A phenylalanine on a helix of the target, an acyl carrier protein from Stenotrophomonas, lies at the centre of the site considered here. Facing it is a 76-residue minibinder.

Target sequence: MKGNLRERDALSPTGFYDQYYADSGLDQEIVGELLEHVADELRLPSGKLRPGDRFSKELSPGEAHSWDSGYGVLIFELQSLARKRGIAVDRRVDSLDDYIRIMAGIY

Starting binder: SFLDEDLNKKEFVDIMKNVAEQYLYVAREAGGYDKEGFRNEFLGELEKYAKFFLNKKEAKEAREEFEKFLKKLLAQ

Predicted starting complex, target first:
Amino acid sequence: MKGNLRERDALSPTGFYDQYYADSGLDQEIVGELLEHVADELRLPSGKLRPGDRFSKELSPGEAHSWDSGYGVLIFELQSLARKRGIAVDRRVDSLDDYIRIMAGIY
Amino acid sequence: SFLDEDLNKKEFVDIMKNVAEQYLYVAREAGGYDKEGFRNEFLGELEKYAKFFLNKKEAKEAREEFEKFLKKLLAQ
């Protein structure tokens, strides 16, 4: 799964937004910040990430049974912010797109 | 940062439960997980984060409640 990330062309944050979120109504700066934050927490190159990448697959830190704390941090932050805003997040966060859309909607 | 949040014991434990549930979903989708490793990881995470929100008595109570939750969660 990480091998597929290695084969991808790198996108700038602007290129990522323009390609995947230009028609979303989401703030460009916020989407870019979220992308870089996910990349930093997972120790992955931000330019190689794509919205359909799943935390269980393309974004996984390695072989099965590997439990890097980065995903846990991302979900703790999401749930803490949602609770502060009085928003219930009752759907699962499977993909990078899920994370970006939920977090950008809470911002 | 979320570490600037002012969480009480109930809020903290509820968030930790949600984190564990979502992480377990991801672990199952990734093709499996080691129950003992998962349990130890999340107890460690709880202890790590409890220092920022809870006093020692509250942290012990939170850990005990979370440990019972993990036992039920992993039995599913």

That phenylalanine is the target's F76, and the binder meets it mainly through helix 1. Each step tests one substitution against the current lead, the best design so far. All structures and binding changes described here are computational predictions, not experimental observations.

Step 1. What happens when Y23T puts a small side chain in place of a tyrosine on binder helix 1?

Result: The variant is predicted to bind much more tightly and becomes the current lead. The tyrosine lies against target W67, Y71 and G72, whereas threonine touches only Y71. Binder E41 now reaches target W67 and binder N18 hydrogen-bonds to target Q79, although some contacts disappear, including a salt bridge to target K84. The bulky ring may have kept the rest of the binder from settling around W67.

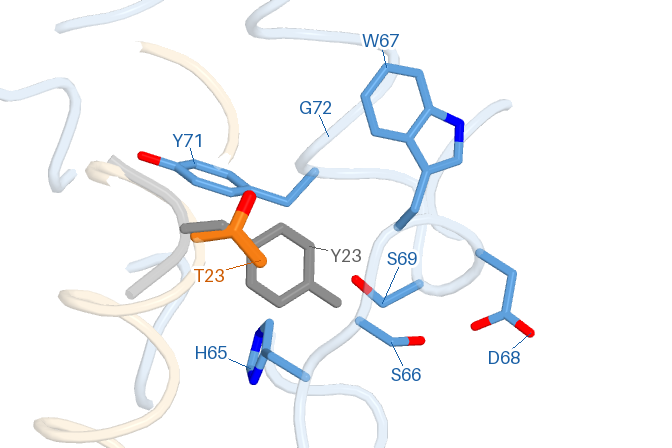
Y23T beside target W67, Y71 and G72, with the old side chain in gray, the new one in orange and target residues in blue. The close-ups each come from a single predicted structure, whose polar contacts are dashed; the text counts only contacts that most of the models share.

Step 2. How does E5V, in the binder's opening loop, affect binding?

Result: Predicted affinity is about the same, and the lead stays. Valine keeps the glutamate's contact with target K84 and adds S80, so a negative charge seems unnecessary here.

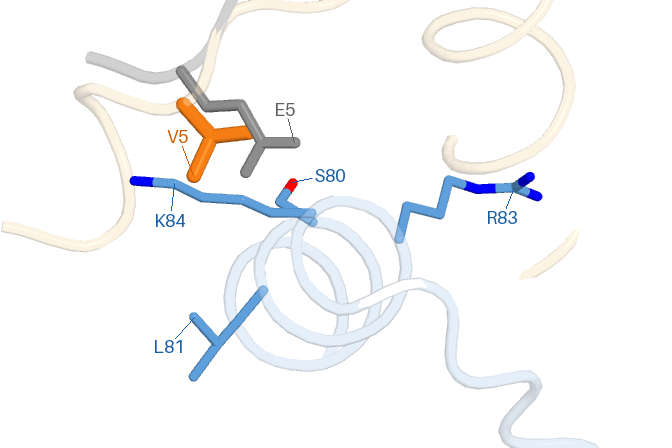
E5V with target S80, R83 and K84.

Step 3. What does F2N do in the same loop?

Result: The predicted effect is neutral, so F2 is retained. Phenylalanine rests against target E77, which asparagine only grazes. That contact apparently contributes little.

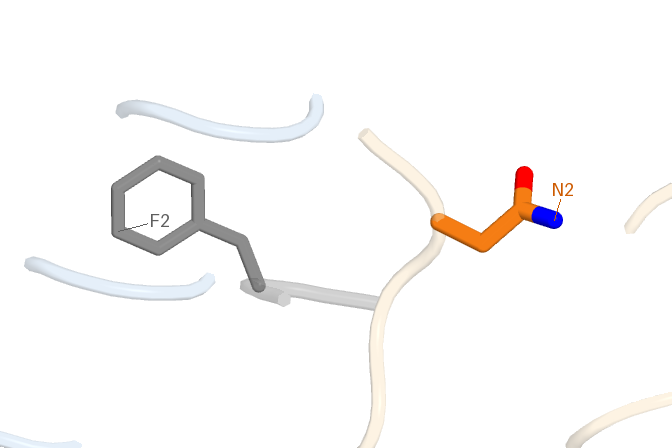
F2N, with the old binder overlaid on the new pose and no target residue near enough to draw.

Step 4. What follows when V19G removes a side chain from helix 1?

Result: This variant is predicted to bind much more weakly and is set aside. Valine nestles among target W67, G72, I75 and F76, while glycine just brushes I75. Binder Q22 also loses its hydrogen bonds to the target. Glycine probably leaves a hydrophobic hollow empty, and its flexibility may loosen the helix.

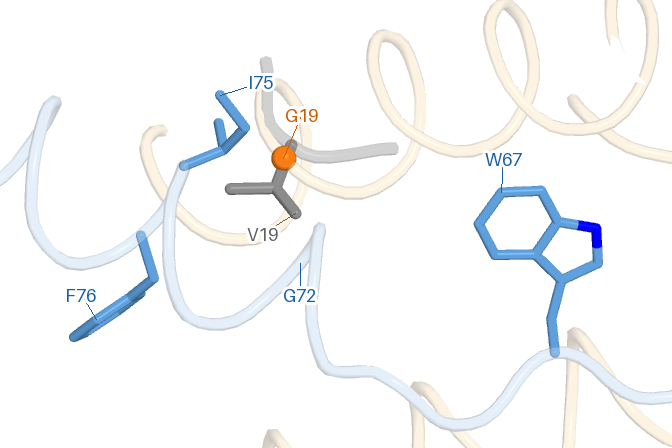
V19G among target W67, G72, I75 and F76.

Step 5. On binder helix 2, how does E45L fare?

Result: Predicted binding hardly changes, and the lead stands. Glutamate touches and hydrogen-bonds to target W67, whereas leucine lies against target D68. Binder T23, V26 and A27 gain contact with W67 as binder E41 loses it, so gains and losses may cancel.

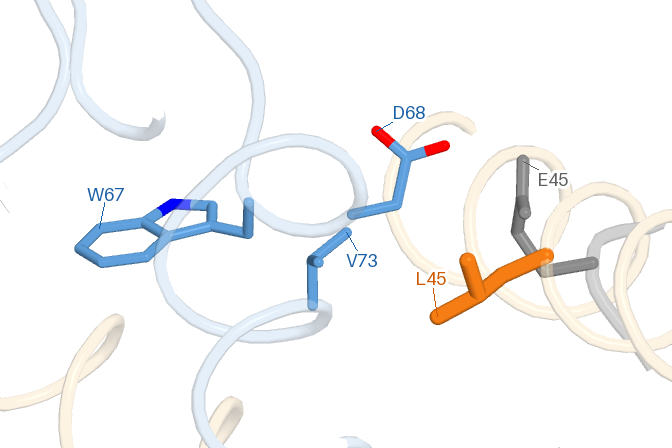
E45L near target W67, D68 and V73.

Step 6. What if Q22E turns an amide on helix 1 into an acid?

Result: Predicted affinity is lower, so Q22 stays. Glutamine lies against target Y71 and hydrogen-bonds to it and to the backbone of target V93. Glutamate instead touches target I75 and forms a salt bridge with R92. Unlike glutamine, a charged glutamate side chain cannot donate hydrogen bonds, and the new charge pair seems not to repay those lost.

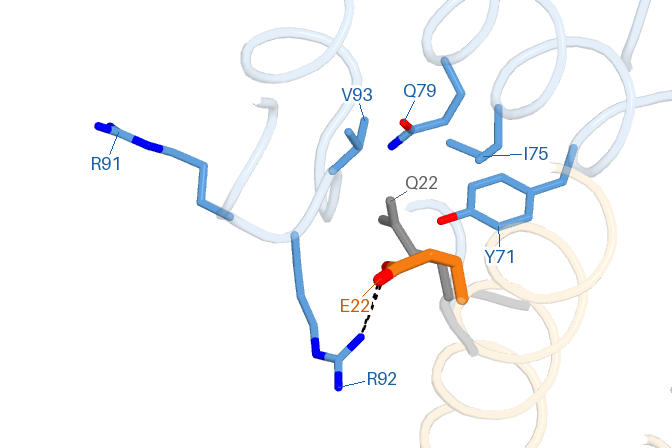
Q22E with target Y71, I75, R92 and V93.

Step 7. What is the effect of Y49R on helix 2?

Result: The variant is predicted to bind about as well as the lead and is not adopted. Tyrosine spans target W67 and F76, while arginine keeps only F76. The binder's opening loop picks up contacts with target H37, E77 and Y107, without evident net benefit.

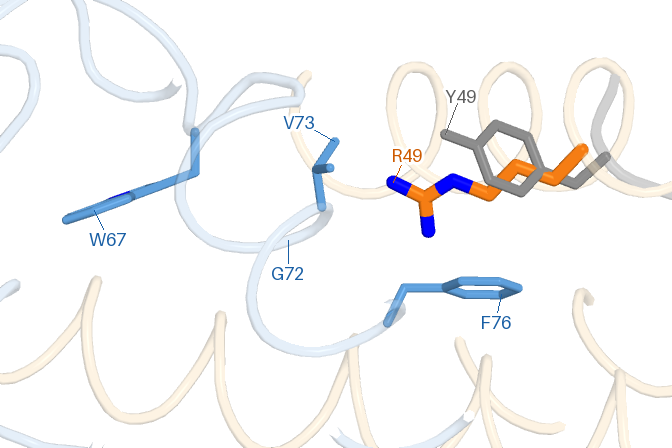
Y49R beside target W67 and F76.

Step 8. How does the interface respond to an aromatic ring from M16F on helix 1?

Result: The predicted effect is negative, and methionine is kept. Both side chains touch target W67 and F76, but with the substitution binder F12 loses its contact with F76. A rigid ring may crowd this neighbour where a flexible methionine can adapt.

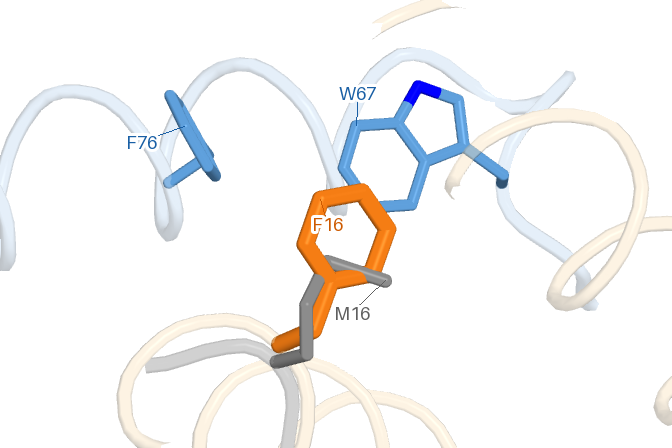
M16F facing target W67 and F76.

Step 9. One helical turn earlier, what does F12K do?

Result: The design is predicted to bind more weakly, leaving the lead in place. Phenylalanine meets target F76, whereas lysine finds no stable partner, and binder M16 also comes away from F76. A charged chain is probably a poor cover for this aromatic surface.

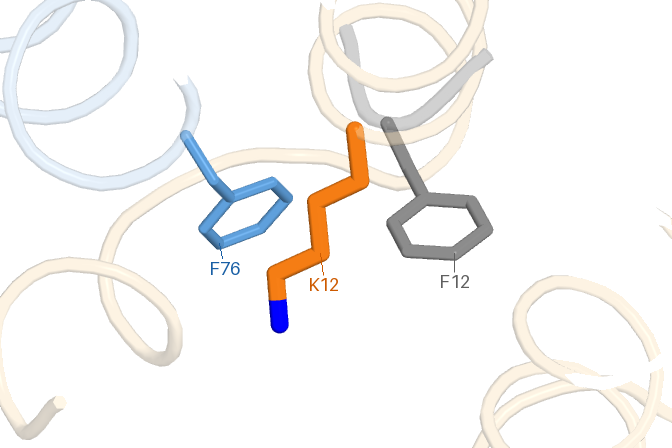
F12K with target F76.

Step 10. What happens with Q22F, a hydrophobic alternative on helix 1?

Result: Predicted affinity is lower, and the substitution is dropped. The ring leans on target I75 and V93 but cannot reproduce glutamine's hydrogen bonds to target Y71 and the V93 backbone. Together with Q22E, this suggests that the position depends on those particular polar links.

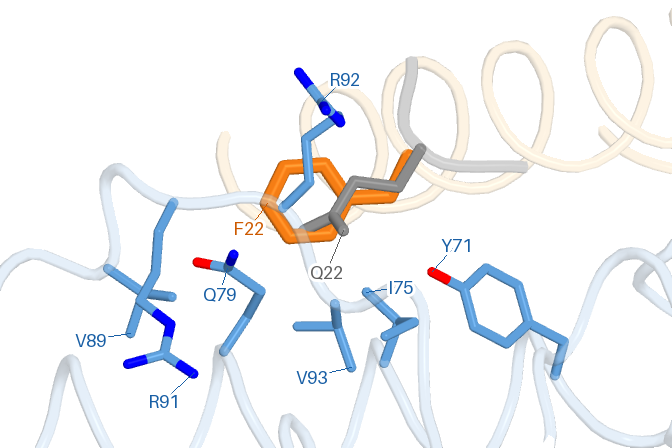
Q22F near target Y71, I75 and V93.

Step 11. How does a larger side chain fare in V19Y, also on helix 1?

Result: The predicted effect is strongly negative, so valine remains. The variant cannot be placed reliably on the target, leaving no new contacts to interpret. Tyrosine may simply be too large for the space valine occupies between target W67, G72, I75 and F76.

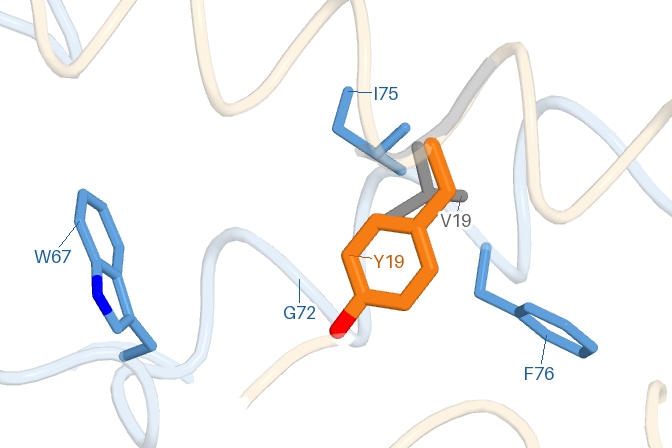
V19Y with target W67, G72, I75 and F76.

Step 12. What does shortening an acidic side chain on helix 1, E11D, change?

Result: Predicted affinity is essentially unchanged, as is the lead. Both residues touch target R83, and aspartate adds a salt bridge to it. Charge pairs near solvent often yield little because water competes for them, which may apply here.

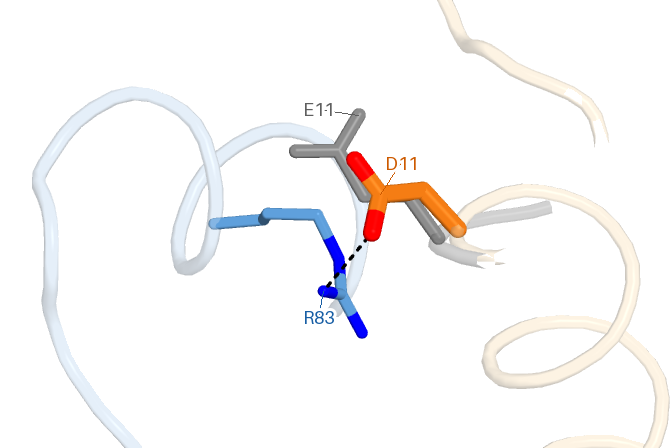
E11D beside target R83.

Step 13. What if I15N brings a polar group to helix 1?

Result: Predicted affinity is much lower, and isoleucine is retained. Isoleucine sits against target F76 and Q79. Asparagine still touches F76 and hydrogen-bonds to target S80 and R83, but these bonds apparently cannot replace the hydrophobic bulk beside the ring.

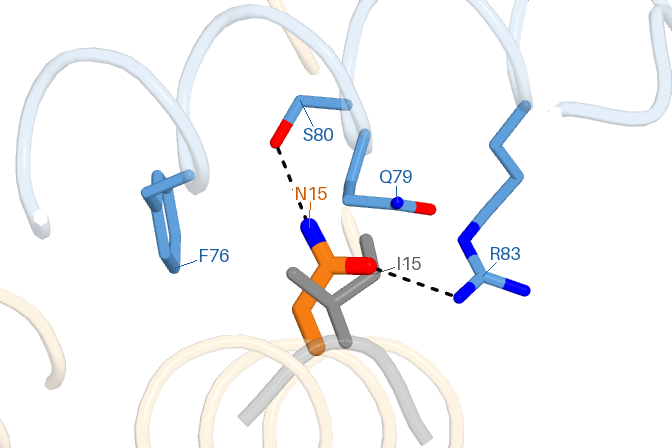
I15N among target F76, Q79, S80 and R83.

Step 14. How does the charge reversal E41R on helix 2 play out?

Result: The predicted effect is negligible, so the lead holds. Glutamate touches target S66 and W67 and hydrogen-bonds to S66 and the backbone of target D68, but sits near D68's negative charge. Arginine keeps only the W67 contact. Relief of repulsion may offset the lost bonds.

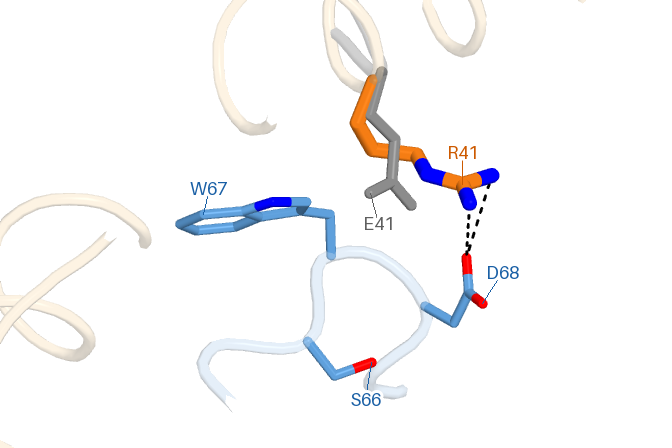
E41R with target S66, W67 and D68.

Step 15. What about E41F at the same position?

Result: Predicted binding stays level, and glutamate is kept. Phenylalanine lies against target W67 and D68, and binder T23 and F38 also reach W67. As with arginine, the hydrogen bonds and the charge repulsion vanish together, plausibly an even trade.

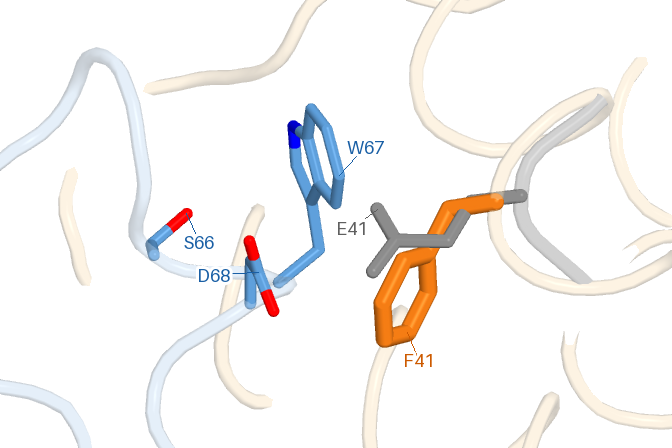
E41F beside target S66, W67 and D68.

Step 16. Back in the opening loop, what does E5T do?

Result: Predicted affinity is similar, and the substitution is not carried forward. Glutamate rests on target K84, while threonine only skims S80 and K84. Like E5V, this points to a tolerant position.

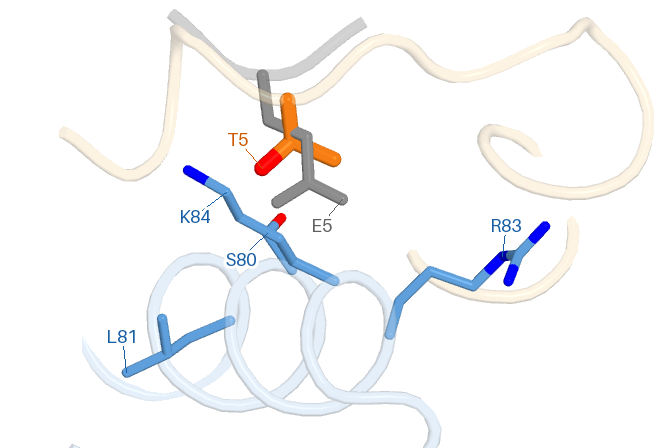
E5T near target S80, R83 and K84.

Step 17. What happens when Y25H puts a smaller ring on helix 1?

Result: The variant is predicted to bind more tightly and becomes the current lead. Both rings lie against target R92, so that contact does not explain the gain. Elsewhere, binder L7 reaches target F76, and binder E29 hydrogen-bonds to target S56 while nearing the like charge of target D94. A small shift in the binder's seating may be responsible.

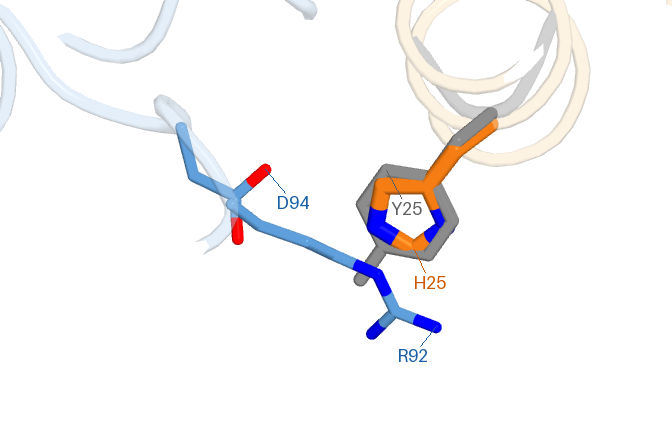
Y25H with target R92 and D94.

The best design overall carries Y23T and Y25H, and it is predicted to bind much more tightly than the start, with a confidently modelled interface.

Final binder: SFLDEDLNKKEFVDIMKNVAEQTLHVAREAGGYDKEGFRNEFLGELEKYAKFFLNKKEAKEAREEFEKFLKKLLAQ

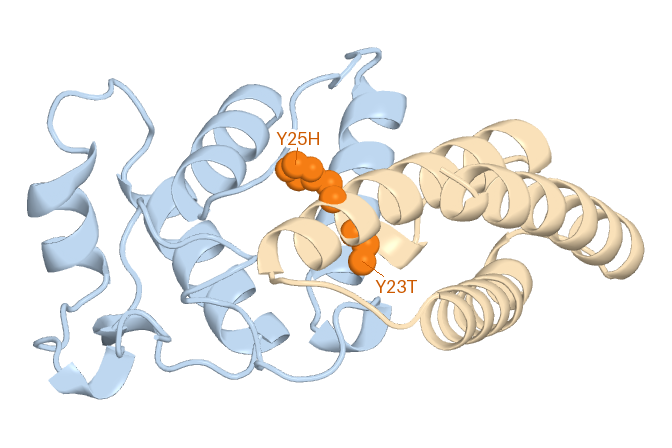
The whole final complex, with the target in pale blue, the binder in pale orange and the substituted side chains T23 and H25 as orange spheres.

For this target, the predictions favor a binder helix that fits hydrophobic side chains closely around target F76 and W67. On the binder, that means an aromatic ring at 12, a branched nonpolar residue at 15, a flexible methionine at 16 and a compact valine at 19. Alongside this core, they favor glutamine at 22 for hydrogen bonds to target Y71 and the V93 backbone, with threonine at 23 and histidine at 25 in preference to tyrosines.

The largest predicted penalties come from removing or greatly enlarging the side chain at binder position 19 and from making 15 polar. A lysine at 12, a phenylalanine at 16 and an acid or aromatic ring at 22 are also best avoided. Binder positions 2, 5, 11, 41, 45 and 49 accept the substitutions tried with little predicted change, and a new salt bridge or hydrogen bond does not by itself mean higher predicted affinity.